Reading an Interface: A Three-Helix Minibinder on a Bacterial Virulence Factor Domain

The surface covered here is mixed. Strands offer leucine and two tryptophans beside polar glutamines, and neighboring helices add a methionine, an alanine, a tyrosine, a leucine and two aspartates. A short loop of small residues lies between the helices. A binder therefore needs greasy side chains for the nonpolar patches, polar partners for the glutamines, and positive charge near the acids.

The target is a virulence factor domain-containing protein from bacteria, and the binder is a 69-residue minibinder. Structures and outcomes alike are computed predictions, and no laboratory measurement stands behind them.

Target sequence: MAPQLYLPLRRRPRGKLRADPGPTHVASAVVTEYQILYWRHIPAQVRVFDGRRPQSRQLPPRFQLDIDRVAMDEGLAGTDDYLSQWQWTERQHRVGEPAVLLEKLVTELVEEYDRSTGS

Starting binder sequence: QAPEKSEKELKKAMLASASVILKIIGAGKNEDKEFAKFKSDLLSLFSDSQKKELGDFLDKRFKQLKKNQ

Structure prediction before any mutation:
């Protein structure tokens, strides 16, 4: 019920949720770099880097529709204020193969968004 | 030669372009060429007086999204 909005202890999030699969295989684990594109707090795209070019996935269409609804309702269409709120996160790292991680990240973002909007 | 569209229609086109531009950037190849093609096609639907405003918006959006890679 409570959104995962920042109520931080003073620290930046550094915990890796399953990024450390245990001491047995740490040296051979694939660590994948990724970014998430947001407009304000609404995610729109995820990309993962596999050393050559990024693999990307758009979130389901309802995410962009929600962005558009907010922007239209607030009179932001065609403004620099609308444009300036598109932001990629810092590059983040997680254990997992790039394609598998991409799908996992999208699934997690969809689940968190649906929980936070109270559907 | 296209007739001038309403301001609401123009703003809807500005917002609707987002998913196309994100797909172009997400694919990660020939982004400038694919964007130029999309931009040209979309602008052809609007009057000459509207082409500048819409084109400037599309350019800003593409640059912002591409720059933050």
């Amino acid at each position: 019920m409570a959104p995962q909005l920042y109520l931080p202890l003073r620290r930046r999030p550094r915990g890796k949720l399953r990024a450390d699969p245990g001491p047995t295989h740490v040296a051979s684990a694939v660590v994948t770099e990724y970014q998430i594109l947001y407009w304000r707090h609404i995610p729109a795209q995820v990309r993962v880097f596999d050393g050559r070019r990024p693999q990307s996935r758009q979130l389901p269409p309802r995410f962009q529709l929600d962005i558009d609804r907010v922007a239209m309702d607030e009179g932001l269409a065609g403004t620099d204020d609308y444009l300036s709120q598109w932001q990629w996160t810092e590059r983040q790292h997680r254990v997992g193969e790039p394609a598998v991680l991409l799908e996992k990240l999208v699934t997690e973002l969809v689940e968190e968004y649906d929980r936070s909007t109270g559907s | 030669q296209a007739p001038e569209k309403s301001e609401k229609e123009l703003k809807k086109a500005m917002l609707a372009s987002a998913s196309v531009i994100l797909k172009i950037i997400g694919a990660g190849k020939n982004e400038d060429k694919e964007f130029a093609k999309f931009k040209s096609d979309l602008l052809s639907l609007f009057s000459d007086s509207q082409k500048k405003e819409l084109g400037d918006f599309l350019d800003k959006r593409f640059k912002q999204l591409k720059k933050n890679q």

In the starting model, helices 1 and 3 of the binder do most of the work. On helix 1, L15 sits among the target's D68, A71, M72, A77 and Y82, while L22 reaches L37 and Q58. On helix 3, F57 covers G78, Y82 and L83, K60 forms a salt bridge with D80, and L65 lies against L37 and W86. Each variant below changes the best design so far, which is replaced only when a variant beats it.

Variant 1. The swap is F57→V, on helix 3. It is predicted to diminish binding, so the start remains the best design so far. F57 rests on the target's G78, Y82 and L83; with valine, the model no longer places this residue with confidence. A likely reason is size: valine is smaller and lacks the aromatic ring, so it can cover less of this patch.

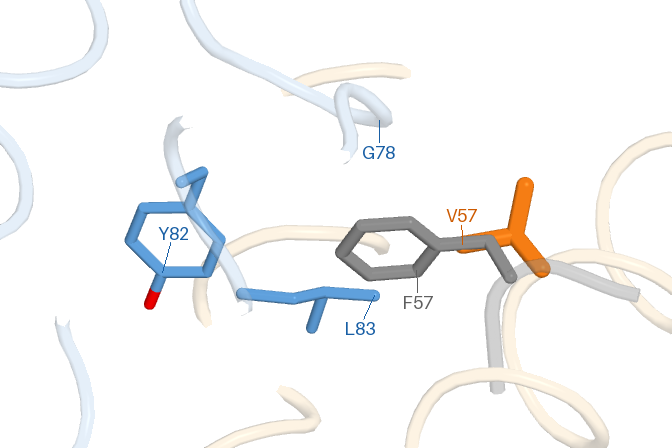
Close-up of F57→V, with the old side chain in gray, the new one in orange and the target's G78, Y82 and L83 in blue. Each close-up shows one of several predicted models, with close polar atoms joined by dashes; a bond that most other predictions lack is treated as absent in the text.

Variant 2. The swap is D32→E, on helix 2. The modelled interface is essentially unchanged, and the design is not carried forward. Neither side chain has a steady contact with the target, and both are negatively charged, which probably explains the flat result. The binder's R61 does gain a contact with the target's W86, without visible benefit.

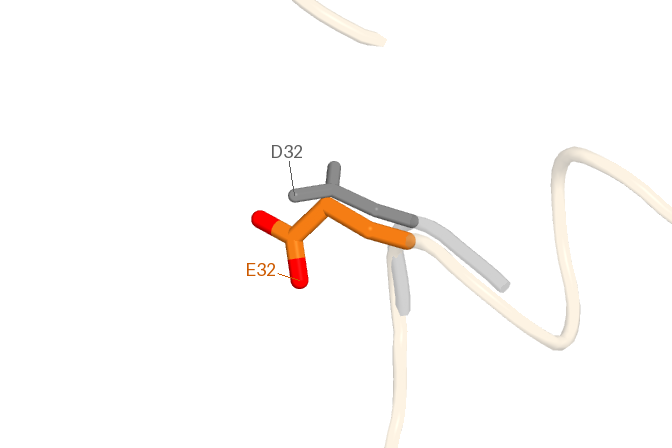
Close-up of D32→E on the binder; no target residue is close enough to be drawn.

Variant 3. Three swaps come together: L15→R and G26→N on helix 1, and K60→R on helix 3. The variant is less likely to bind, by the model, and is set aside. Before, L15 nestles among D68, A71, M72, A77 and Y82, the backbone of G26 hydrogen-bonds to S56, and K60 pairs with D80. None of the replacements is placed reliably. Putting a charge at 15, against a largely nonpolar patch, may be costly, but the three effects cannot be separated.

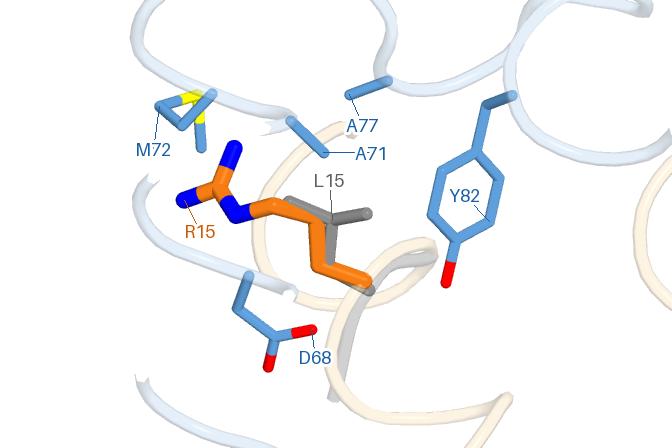
Close-up of L15→R, the variant laid onto the earlier design's pose, with the target's D68, A71, M72, A77 and Y82.

Variant 4. Again three swaps, all on helix 1: K11→Y, L15→T and L22→W. The modelled interface deteriorates, and the starting design stays in place. K11 had touched A77, L15 had filled its five-residue patch, and L22 had covered L37 and Q58 while its backbone hydrogen-bonded to Q45. The model gives no dependable position for the new side chains. Threonine is smaller and more polar than leucine, a plausible part of the loss, though the blame cannot be divided.

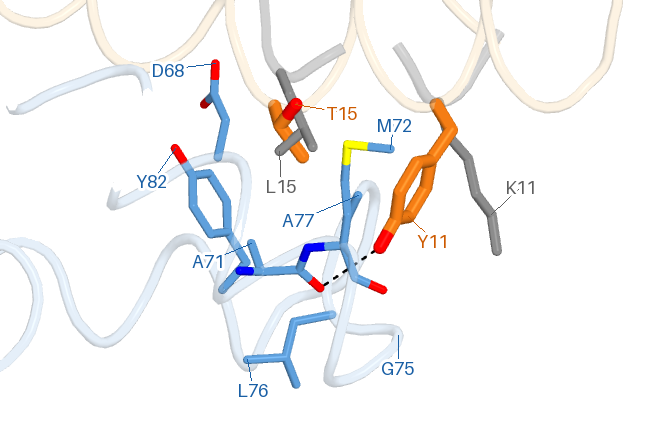
Close-up of L15→T and K11→Y, with the target's D68, A71, M72, G75, L76, A77 and Y82.

Variant 5. Now L15→A is tried alone. It is predicted to impair binding, and it is not kept. This is the cleanest test of position 15, since nothing else changes. Alanine is still nonpolar but much smaller, so it probably leaves the surface around A71, M72 and Y82 poorly filled. Here bulk seems to matter as well as greasiness.

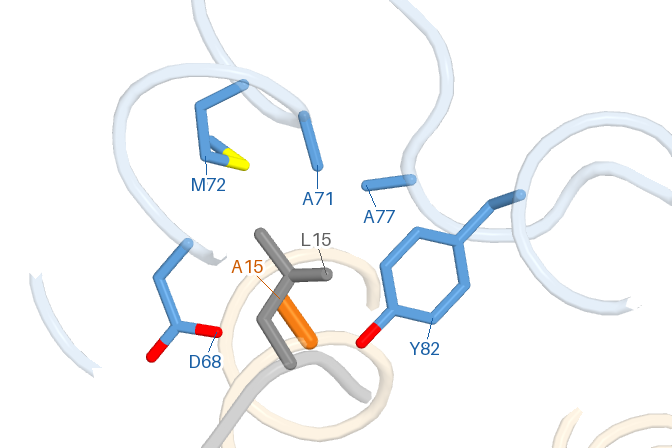
Close-up of L15→A, with the target's D68, A71, M72, A77 and Y82.

Variant 6. The single swap is K11→I, one helical turn before L15. By the model, this variant is less likely to bind, and the best design so far does not change. K11 lies against the target's A77, and isoleucine there has no confidently modelled contact. Isoleucine is nonpolar but lacks lysine's length and positive charge. Either loss could matter; the single contact with A77 does not say which.

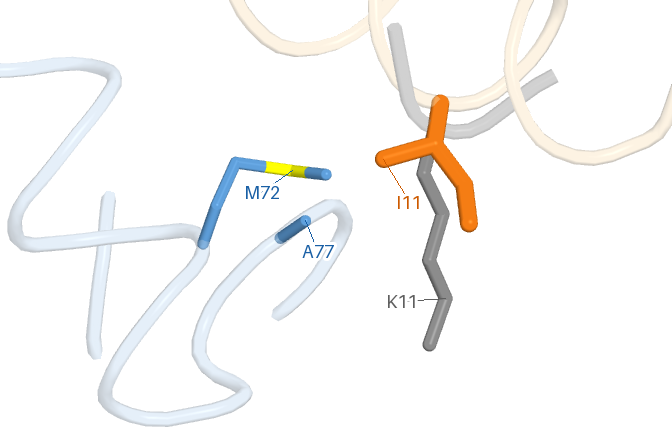
Close-up of K11→I, with the target's M72 and A77.

Variant 7. Three swaps are made: L15→N on helix 1, K60→N on helix 3 and N68→H in the final loop. Predicted binding is diminished, and the variant is dropped. Asparagine is polar where L15 had met a mostly nonpolar patch, and at 60 it has no charge to pair with D80. N68 had only grazed Q35, R47 and W88. Losing the greasy contact and the salt bridge may both hurt, but this variant cannot weigh them.

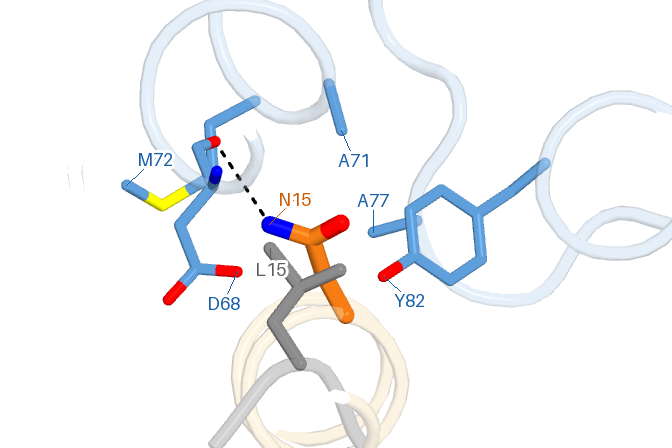
Close-up of L15→N, with the target's D68, A71, M72, A77 and Y82.

Variant 8. The swap is S19→T, on helix 1. The modelled interface improves, and this variant becomes the best design so far. S19 had only a light touch on the target's Q58; at T19 the backbone makes a hydrogen bond to Q58, while the one from G26 to S56 disappears. The new bond may help, but it does not come from threonine's side chain, so the contacts leave the benefit of the swap itself only partly explained.

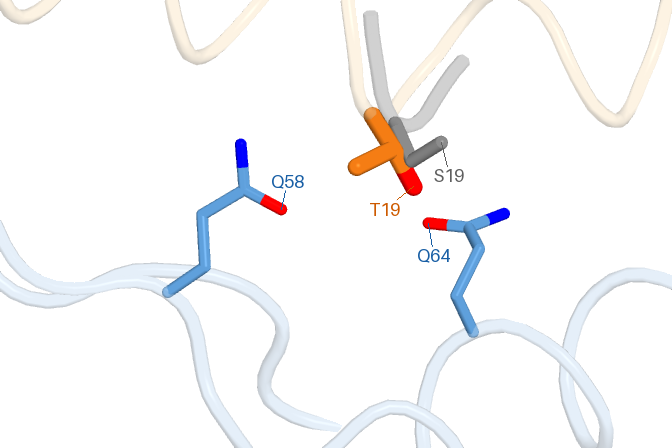
Close-up of S19→T, with the target's Q58 and Q64.

Variant 9. The swap is G28→Y, in the loop after helix 1. It is predicted to impair binding severely, so T19 is retained without it. G28 only skims the target's R53, and the tyrosine is not confidently placed. Glycine has no side chain to accommodate; a large aromatic one may crowd this spot or disturb the loop.

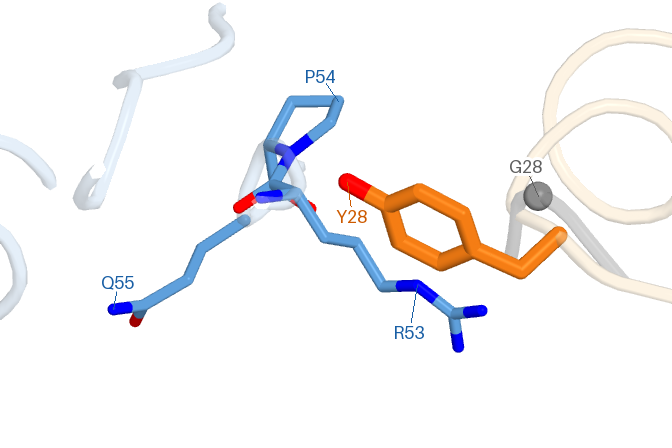
Close-up of G28→Y, the variant laid onto the earlier design's pose, with the target's R53, P54 and Q55.

Variant 10. Three swaps arrive together: K12→E and K23→S on helix 1, and S40→N on helix 2. The modelled interface deteriorates sharply, and the variant is rejected. The old contacts were slight: K12 near M72, K23 near Q58, and S40 with nothing steady. They do not account for so large a drop. Two positive charges vanish and one negative charge appears, which may contribute, but no single swap can be held responsible.

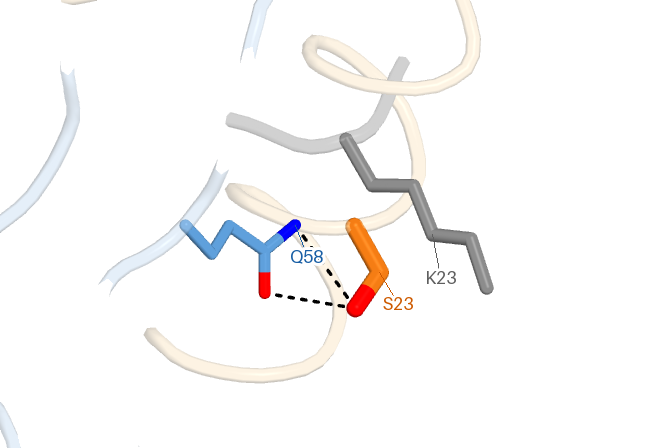
Close-up of K23→S, with the target's Q58.

Variant 11. The swaps are M14→A and L22→Q on helix 1, and R61→W on helix 3. The variant is more likely to bind, by the model, and it becomes the best design so far. A14 loses the touch on G78 that M14 had. Q22 keeps L37 and the backbone bond to Q45, and adds W86 plus hydrogen bonds to the target's Q58 and Q64. W61 gives up the hydrogen bond to Y82 but reaches W86. Glutamine's ability to hydrogen-bond with other glutamines is an attractive explanation, still unproven while three swaps are mixed.

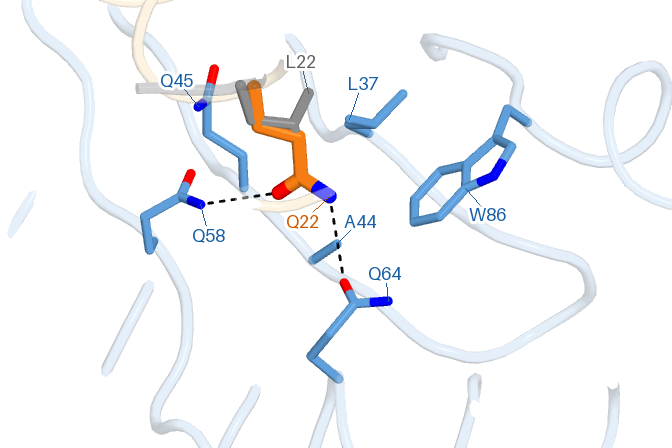
Close-up of L22→Q, with the target's L37, A44, Q45, Q58, Q64 and W86.

Variant 12. The swap is I25→R, on helix 1. Predicted binding falls heavily, and the swap is discarded. I25 had lightly touched the target's R47 and W88, and the arginine has no trustworthy placement. A positive charge brought near R47 would probably be repelled, and a nonpolar side chain is lost beside W88.

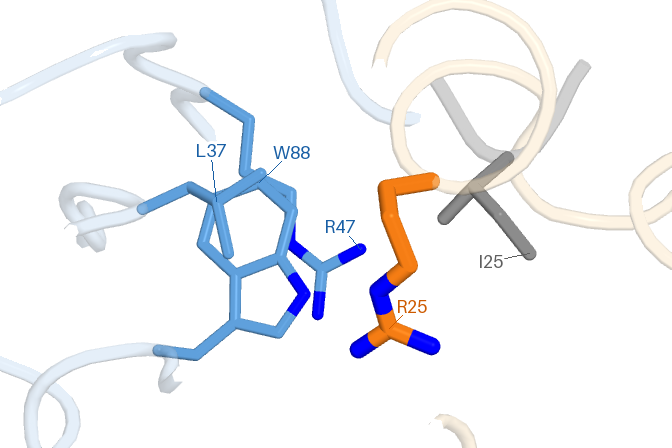
Close-up of I25→R, with the target's L37, R47 and W88.

Variant 13. The swap is Q22→L, which restores the starting residue while A14 and W61 stay. It is predicted to diminish binding, so Q22 is kept. Leucine still covers L37 and W86, gains Q58 as a packing neighbor, and holds the backbone bond to Q45. What goes are the hydrogen bonds to Q58 and Q64. Their loss is the likeliest reason, and this isolated test supports glutamine at 22.

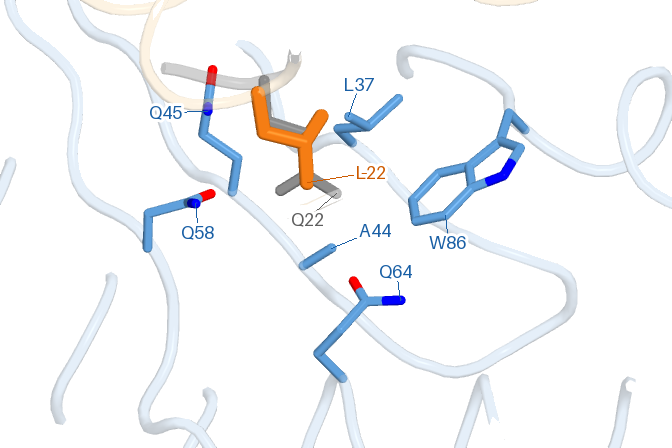
Close-up of Q22→L, with the target's L37, A44, Q45, Q58, Q64 and W86.

Variant 14. The swap is W61→L, on helix 3. The modelled interface improves again, and L61 is carried forward. This is surprising on contacts alone: tryptophan had met Y82, L83 and W86, while leucine keeps only L83, and Q22 loses its contacts with L37, Q45 and Q58. In return, the binder's K11 reaches M72, its Q64 meets W86 and its N68 meets L37. A smaller nonpolar side chain may simply fit better here, but the contacts do not settle it.

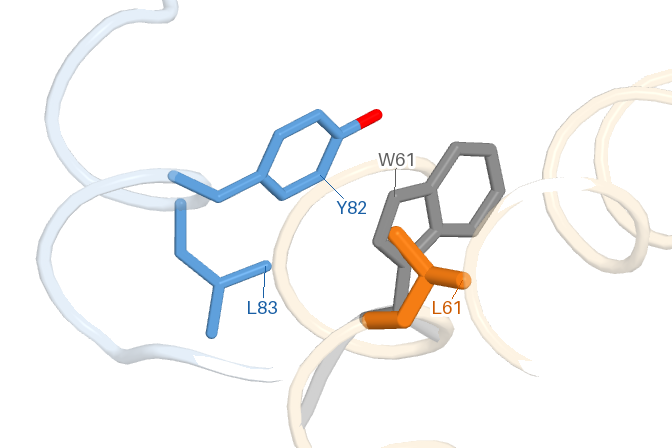
Close-up of W61→L, the old binder laid onto the new pose, with the target's Y82 and L83.

Variant 15. The swap is A18→L, on helix 1. It is predicted to weaken binding greatly, and A18 stays. The alanine sits lightly beside the target's Q64 and Y82, and the model cannot place leucine there with assurance. The added bulk probably has too little room, in contrast to position 15, where bulk is favored.

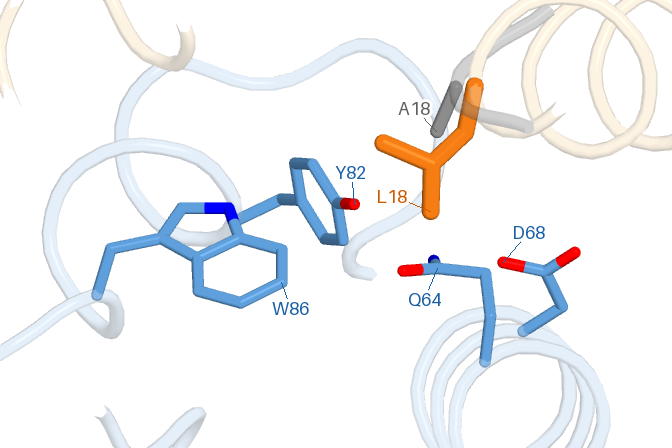
Close-up of A18→L, the variant laid onto the earlier design's pose, with the target's Q64, D68, Y82 and W86.

Variant 16. The swap is the binder's Q64→V, on helix 3. The variant is predicted to boost binding and becomes the best design so far. Glutamine had touched L83 and W86; valine keeps only W86. Elsewhere, Q22 recovers L37 and a hydrogen bond to Q45, and T19 regains its backbone bond to Q58, while K12 loses M72 and N68 loses L37. A nonpolar side chain likely suits the tryptophan's greasy face better than a polar one.

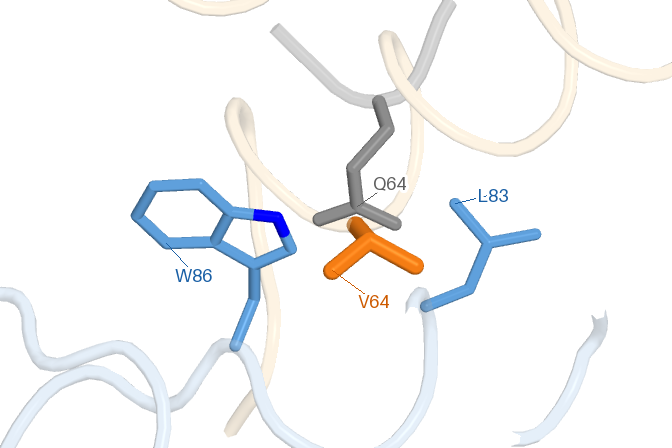
Close-up of the binder's Q64→V, with the target's L83 and W86.

Variant 17. The swap is T19→S, returning position 19 to its starting residue. The model sees practically no difference, so T19 remains. Serine keeps the backbone hydrogen bond to Q58 and adds one from its side chain, yet no gain follows. Both residues carry a hydroxyl, which may be why they are now interchangeable; the earlier advantage of threonine seems to depend on the surrounding design.

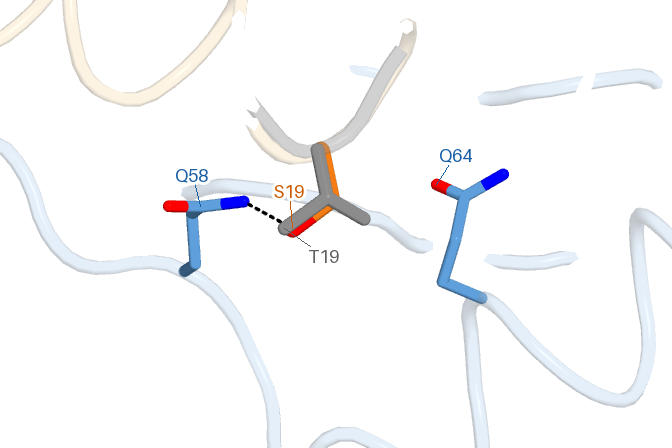
Close-up of T19→S, with the target's Q58 and Q64.

The overall best is variant 16, predicted to be far better than the start. It differs by S19→T, M14→A, L22→Q, R61→L and Q64→V.

Final binder sequence: QAPEKSEKELKKAALASATVIQKIIGAGKNEDKEFAKFKSDLLSLFSDSQKKELGDFLDKLFKVLKKNQ

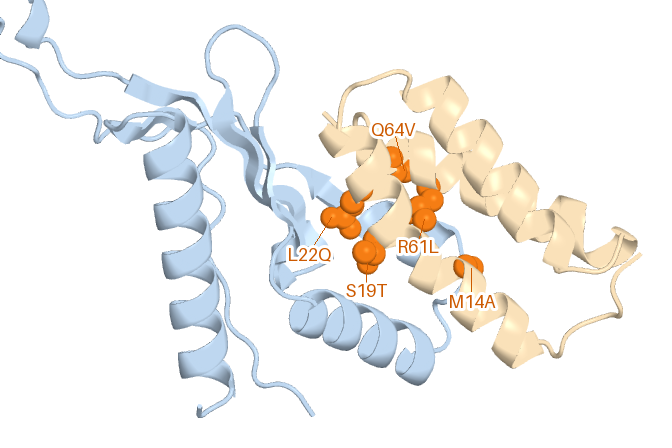
The whole final complex, with the target in pale blue, the binder in pale orange and the side chains that differ from the start as orange spheres.

What does this target want from a binder? The predictions favor a bulky nonpolar side chain at 15, facing A71, M72, A77 and Y82: alanine alone is worse, and arginine, threonine and asparagine all appear in losing groups. They favor an aromatic at 57, over G78, Y82 and L83, where valine falls short. At 22, glutamine does better than leucine, probably because it can hydrogen-bond to the target's glutamines while still lying against L37.

Farther along helix 3, leucine at 61 is preferred to tryptophan, and valine at 64 to glutamine, beside L83 and W86. L65 also covers L37 and W86 but was never varied. Lysine at 11 beats isoleucine. Lysine at 60 makes good sense opposite D80, though it was changed only alongside position 15, so its own worth is untested. Threonine and serine both serve at 19, and the share of alanine at 14 in its winning group is unknown.

As for what to avoid, the predictions speak against bulk at 18 and 28, and against positive charge at 25, close to R47. The general lesson is to match each patch in both size and polarity: filling space helps only where there is space to fill, and a polar side chain earns its place where it finds a partner.